# A nanobody on the charged surface of an Abi family protein

The surface this nanobody covers, on an Abi family protein from Pasteurella multocida, brings together a helix near the start of the target chain and a helix and loop from much further along. It is rich in lysine and arginine, with several acidic side chains among them.

Target sequence: MKQLSNLEQFISKDRASTFLKFSKGCDIKALNLYFWNVEISCELLKVISGFEVYIRNAILNGIDNSLQDGLFNITFLGALKKKHLSSIFKKVKEIDKNIKFNPKNNIDKSNPIPNLNLAYKSKVVADMKFSFWEDVLNNKVLQSSLNLRIAFPHIPQGKTTSDIQKCIKKIRMIRNRICHNEHLLKKDIMGTLEEIFEVIGYISPDLVEFERNKEQVTNLLRLKPI

Starting nanobody: QVQLQESGGGLVQAGGSLRLSCAASGSNGIFSDMDWDRQAPGKQRELVATIDKEKLTEYADSVKGRFTISRDNAKNTVYLQMNSLKPEDTAVYYCNAEKKTSRGDLRGYWGQGTQVTVSS

Co-folded model of the target and the binder:
Amino acid sequence: MKQLSNLEQFISKDRASTFLKFSKGCDIKALNLYFWNVEISCELLKVISGFEVYIRNAILNGIDNSLQDGLFNITFLGALKKKHLSSIFKKVKEIDKNIKFNPKNNIDKSNPIPNLNLAYKSKVVADMKFSFWEDVLNNKVLQSSLNLRIAFPHIPQGKTTSDIQKCIKKIRMIRNRICHNEHLLKKDIMGTLEEIFEVIGYISPDLVEFERNKEQVTNLLRLKPI
Amino acid sequence: QVQLQESGGGLVQAGGSLRLSCAASGSNGIFSDMDWDRQAPGKQRELVATIDKEKLTEYADSVKGRFTISRDNAKNTVYLQMNSLKPEDTAVYYCNAEKKTSRGDLRGYWGQGTQVTVSS
């Protein structure tokens, strides 16, 4: 197949017309652009995957250093958005069927947050969505207690949890766009990559060097067919 | 049937400001990307600014710091605040929007354009 129109019946008219538009009606360039978008989305997702793991573990290190019982600190749990509290207790109840707390109800003497067995923590952490790690940096209990240099040893003076949260949110939105097969043609991919490396660098400059030596996003950007 | 209506173009002196608006009608859903493109006489159409449904923005290098895109999701309207206008900003400005179809693809819609002329 040498033209995007050869794929139209398999990818839909709407998707084909999008790439044809960006290629100014050139069907051959549209085909090259279609596959280029797939390739660069995959390579960016590789970098984002590493970022998500590094950020989760950095935040966990900060939580564990800052709060008695870490993630299971009762005051911290009580300050979570209900969706996150519900996700935690959905997993907790799979592990321990004796837990009766209802995260959708008011937290009071008739529905108190229980003391949780710390052995449950690793399974709960493994089940949390990335939006939890984005939101937790603005949790008022953690903000009052967090030694940010434990989580991010190389963070520049003047950077805050809000700066990190803004980056994390942007990266999550781009990750979601990739996972929904939405094109990146109007996104600043290089700027996104540099923001990822900046925040990874707050954790470790060695991680940045490792990721820069592996990533193929920069090479693909140079080869964009339009 | 989706229709895009641009407004706010006109003639302005260099250093001046204009605010473009584009209202989308005929849709009961939220648009994904909403964009402003421009085409100067004898030049190719170029993306000026884009904003997605999460309000993440991108700008052409030539307008960064001078132009601001925003959107009102309740009104399905996108705006372009153009400050510190230069004669090279003279162009027809086009609104376009993408909406996710039931099959998960993005379908594009286009306005007719509004003329912006910046005199020296």

Residues are numbered sequentially along each chain, rather than by an antibody scheme. Nothing here is measured experimentally: both the structures and the binding effects are computational predictions. Each candidate is made from, and compared with, the parent sequence, meaning the best design up to that point.

## The CDR1 loop

The first candidate carries S32→K in CDR1 and is expected to be a stronger binder. The binder's serine only grazes target R177 and E182, whereas the longer, positively charged lysine forms a salt bridge with E182. That pairing plausibly helps here, although other contacts also rearrange: binder D33 trades target K186 for K187, and binder D37 and E58 gain salt bridges to target K186 and K170, respectively. K32 joins the parent sequence.

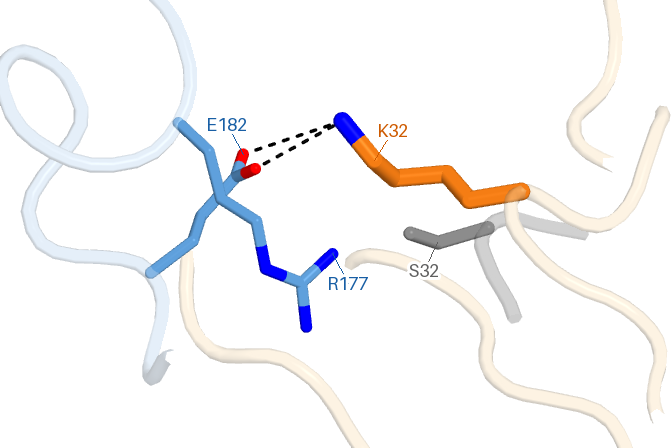
Binder S32→K beside target R177 and E182, with the old side chain in gray, the new one in orange and target residues in blue. Each close-up shows one of several predicted models, with close polar atoms joined by dashes; some don't hold up in repeat predictions, and the text doesn't count them.

With I30→S, also in CDR1, predicted binding is about the same. Neither the hydrophobic isoleucine nor the small polar serine keeps a steady contact with the target, which probably explains why the change in chemistry matters so little. The parent sequence keeps I30.

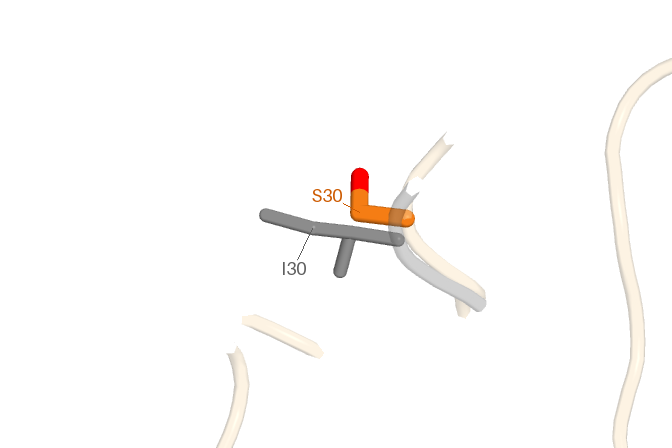
Binder I30→S, with no target residue near enough to be drawn.

## Charged side chains of CDR2 and CDR3

R107→E in CDR3 is expected to give a weaker binder. The arginine forms a salt bridge with target D14, and glutamate puts a negative charge beside that same aspartate. Exchanging attraction for repulsion is the likely cause, and binder W110 also loses its contact with target K21. R107 stays.

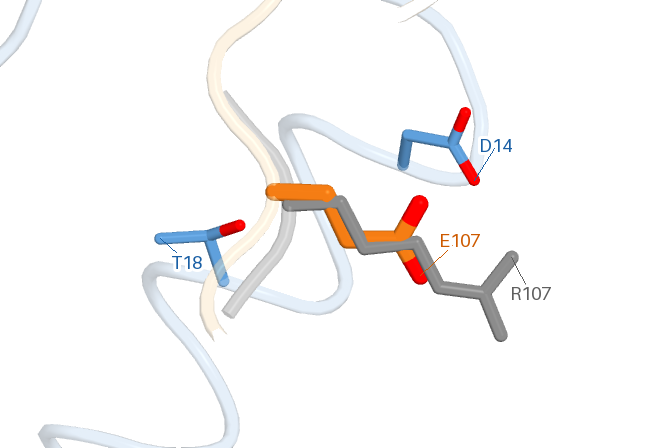
Binder R107→E with target D14 and T18.

The candidate combining D52→L + E98→Q is expected to be a far weaker binder. In the parent sequence, D52 of CDR2 only brushes target M173, while E98 of CDR3 pairs with target R177. The candidate cannot be placed reliably on the target, so its contacts are unknown. Removing two acids opposite a largely basic surface may be costly, but neither substitution can be blamed alone. Both are dropped.

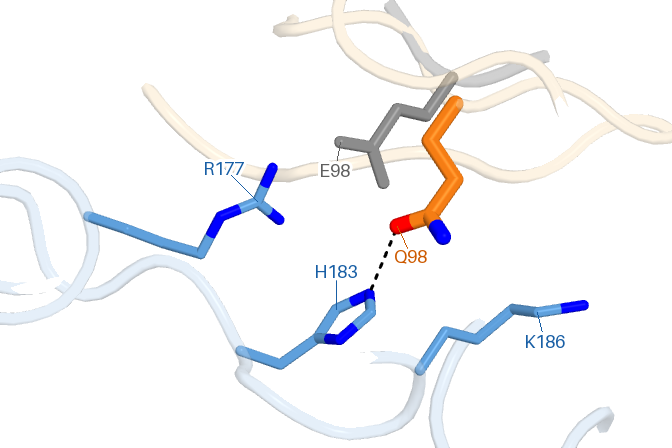
Binder E98→Q with target R177, H183 and K186.

## CDR3 between target D14 and E182

After L106→Y, the nanobody is expected to be a much weaker binder. The leucine rests against target E182, while its backbone hydrogen-bonds to target T18. No dependable bound arrangement emerges for tyrosine, so it is only an inference that the larger, rigid ring fits poorly here.

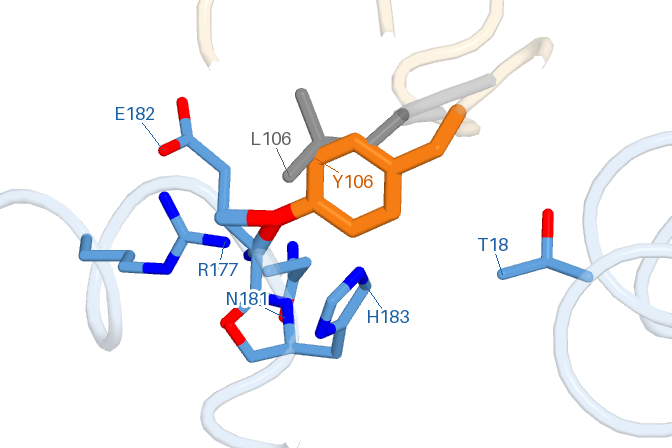
Binder L106→Y among target T18, R177, N181, E182 and H183.

L106→I leaves predicted binding essentially unchanged. Isoleucine preserves both the backbone hydrogen bond to target T18 and the packing against target E182. The site seems to accept a differently branched aliphatic side chain of the same size, but with no gain, L106 remains.

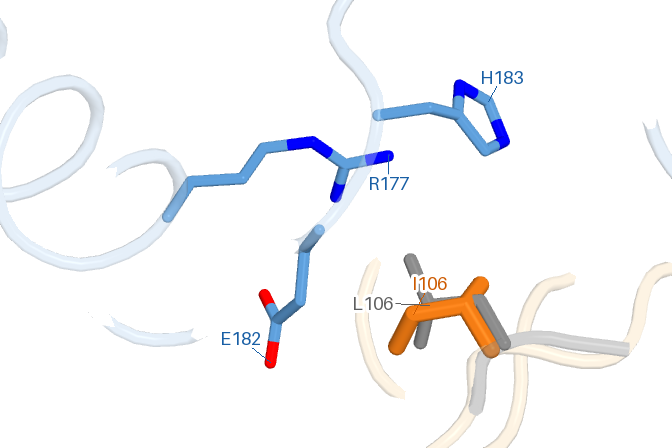
Binder L106→I with target R177, E182 and H183.

Elsewhere in the loop, T101→I is expected to make a weaker binder. Both threonine and isoleucine lie against target D14, but isoleucine offers the acid no polar group. Binder K100 also loses its salt bridge to target E182, and binder K32 comes close to the like charge of target R177. These changes may outweigh a new backbone hydrogen bond from binder G104 to target R15.

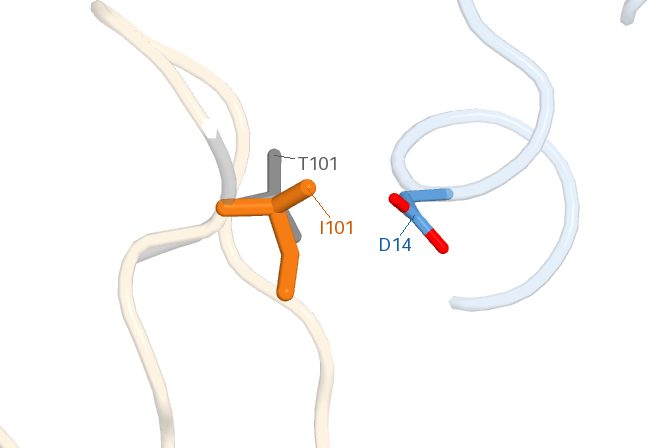
Binder T101→I next to target D14.

The T101→D candidate is also expected to be a weaker binder. A neutral contact with target D14 becomes a close approach of two negative charges, and binder D105 stops packing against target R15. Polarity alone appears insufficient when it comes with a repelling charge. T101 is retained.

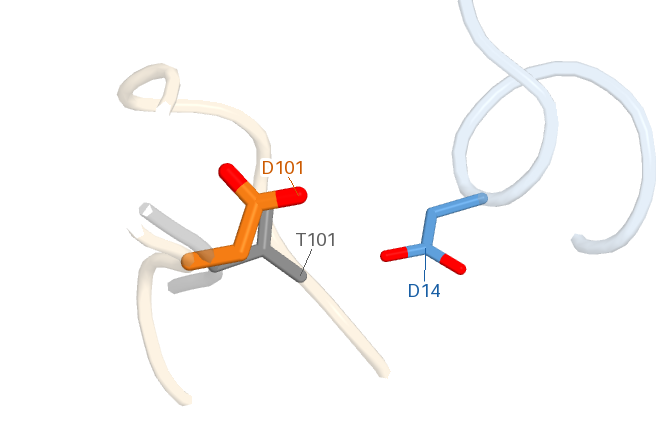
Binder T101→D next to target D14.

For L106→E, the expectation is a weaker binder. Glutamate keeps the backbone bond to target T18 and adds a hydrogen bond to target H183, but it presses a negative charge against target E182. Binder K32 also loses its salt bridge to E182 as several charge pairs reshuffle. The added hydrogen bond probably cannot offset this mismatch, and the leucine stays.

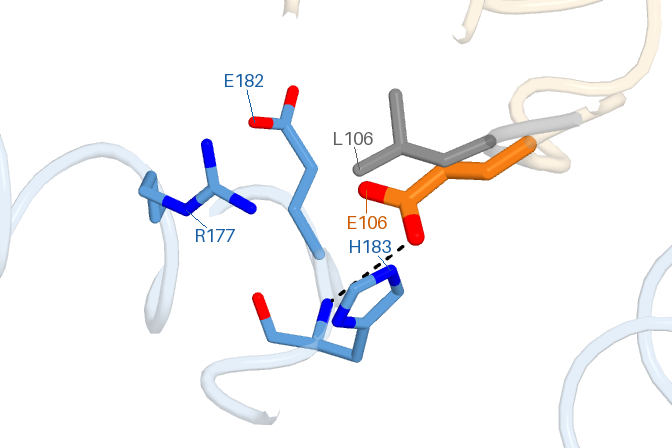
Binder L106→E with target R177, E182 and H183.

## The target's early helix and K186 loop

D35→W + D105→V is expected to produce a far weaker binder. In the parent sequence, D35 forms a salt bridge with target K186, while D105 hydrogen-bonds to target S12 and both packs and pairs with target R15. The candidate has no trustworthy placement on the target. Neither replacement can form a salt bridge, which suggests a cause without showing which loss matters more. Both aspartates are kept.

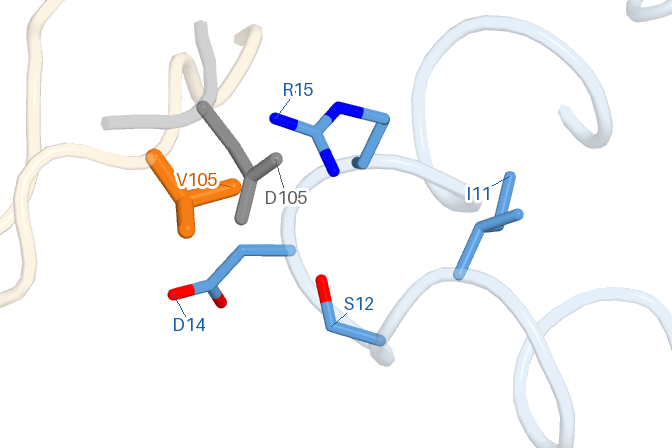
Binder D105→V with target I11, S12, D14 and R15.

With G108→L in CDR3, the nanobody is expected to be a stronger binder. Glycine makes no lasting target contact, whereas leucine lies against target S17 and K21 and forms a backbone hydrogen bond to S17. The nanobody also shifts: its D35 gains a salt bridge to target K21, its D33 returns from target K187 to K186, and its D37 and E58 lose their bridges to target K186 and K170. Added packing along the helix is a plausible source of the gain, since lysine's long hydrocarbon stem can support a hydrophobic neighbour. L108 enters the parent sequence.

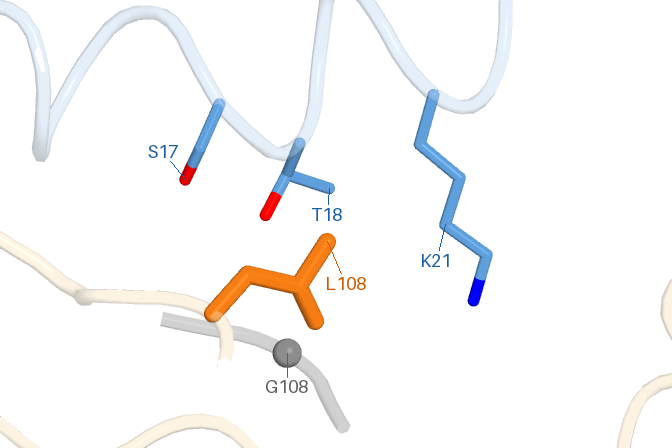
Binder G108→L with target S17, T18 and K21.

Next comes E58→D + L108→D, which is expected to be a much weaker binder. Binder D58 gains a salt bridge to target K170 but, like the glutamate before it, sits near the negative charge of target D188. Binder D108 gives up leucine's contacts with target S17 and K21 and merely skims T18, F22 and H183. The bridge from binder D35 to target K21 disappears too. Lost helix contacts may outweigh the new polar ones, though the two substitutions are not separated. Neither is kept.

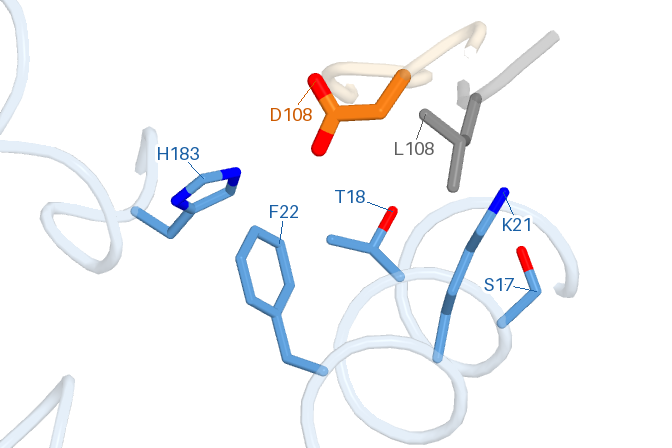
Binder L108→D with target S17, T18, K21, F22 and H183.

## Around target D14 and across to CDR2

The pair L56→I + T101→N is expected to yield a stronger binder. In CDR2, L56 touches target K170, while I56 has no persistent partner. In CDR3, asparagine replaces threonine's simple packing with a hydrogen bond to target D14. Binder K100 gains packing against target E182, and binder D105 no longer holds its charge close to D14. A neutral hydrogen-bond donor at position 101 would fit the poorer results for isoleucine and aspartate, but I56 could also contribute. Both substitutions are carried forward.

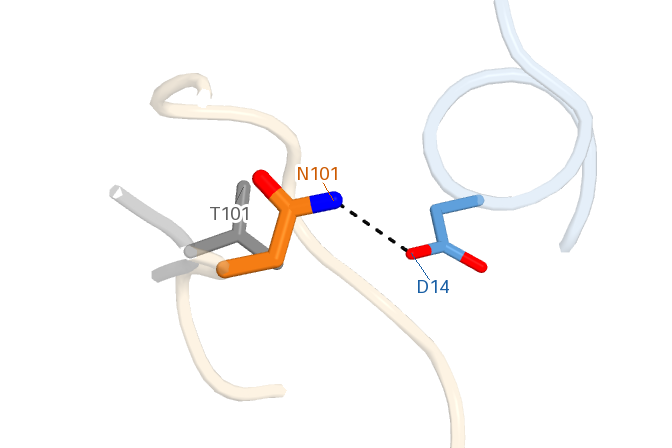
Binder T101→N next to target D14.

K32→S + R107→K is expected to bind about as well as the parent sequence. Binder K107 preserves arginine's packing and salt bridge with target D14. Serine at position 32 loses the bridge to target E182 and only grazes target R177, while binder L47 gains contact with target K186. The earlier benefit of K32 may therefore depend on context, or its loss may be offset by the accompanying substitution. The parent sequence is unchanged.

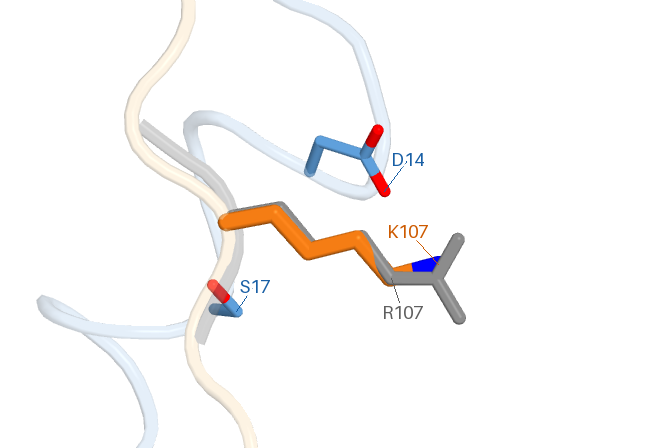
Binder R107→K with target D14 and S17.

From D35→S + D52→G, a far weaker binder is expected. Binder D35 pairs with target K21 and K186, and binder D52 with target K187. Serine scarcely reaches K186, and glycine has no stable contact. The nanobody shifts, also losing the bridges from its D33 to target K186 and its D37 to target K21. The acids appear to work as a network, although their individual shares are unresolved. The candidate is set aside.

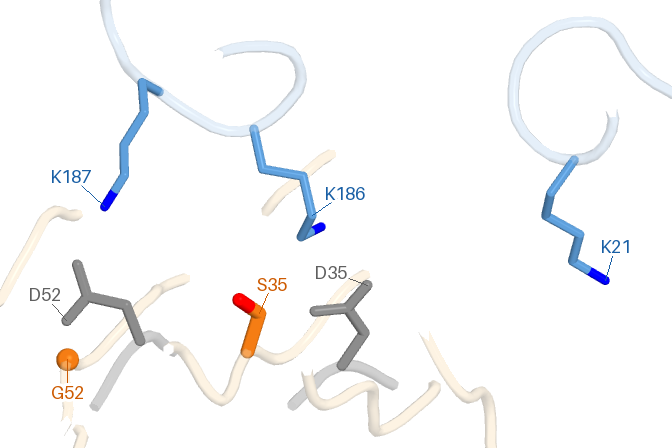
Binder D35→S + D52→G with target K21, K186 and K187.

## The whole interface

The best design carries S32→K + L56→I + T101→N + G108→L. It is expected to be a far stronger binder than the starting nanobody, with moderate confidence in the modelled interface.

Final nanobody: QVQLQESGGGLVQAGGSLRLSCAASGSNGIFKDMDWDRQAPGKQRELVATIDKEKITEYADSVKGRFTISRDNAKNTVYLQMNSLKPEDTAVYYCNAEKKNSRGDLRLYWGQGTQVTVSS

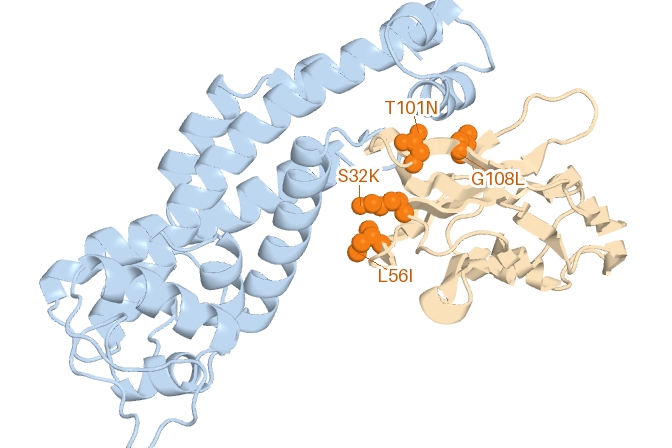
The final complex, with the target in pale blue, the binder in pale orange and side chains that differ from the start as orange spheres.

The predictions favor a binder that meets the target's basic residues with acids. Binder D33, D35, D37, D52 and E98 together engage target K21, R177, K186 and K187, while binder D105 pairs with target R15. The target's acids suit different partners: a positive side chain at binder position 107 and probably a neutral hydrogen-bond donor at 101 for D14, and lysines at 100 and, less certainly, 32 for E182. Among these polar contacts, the predictions favor medium-sized aliphatic side chains, with leucine or isoleucine at 106 and leucine at 108.

They disfavor acids at binder positions 101, 106 and 107, and possibly 108, as well as tyrosine at 106, isoleucine at 101 and the removal of pairs of interface acids. Although this surface is largely basic, an added negative charge should be judged by the particular target residue it will face.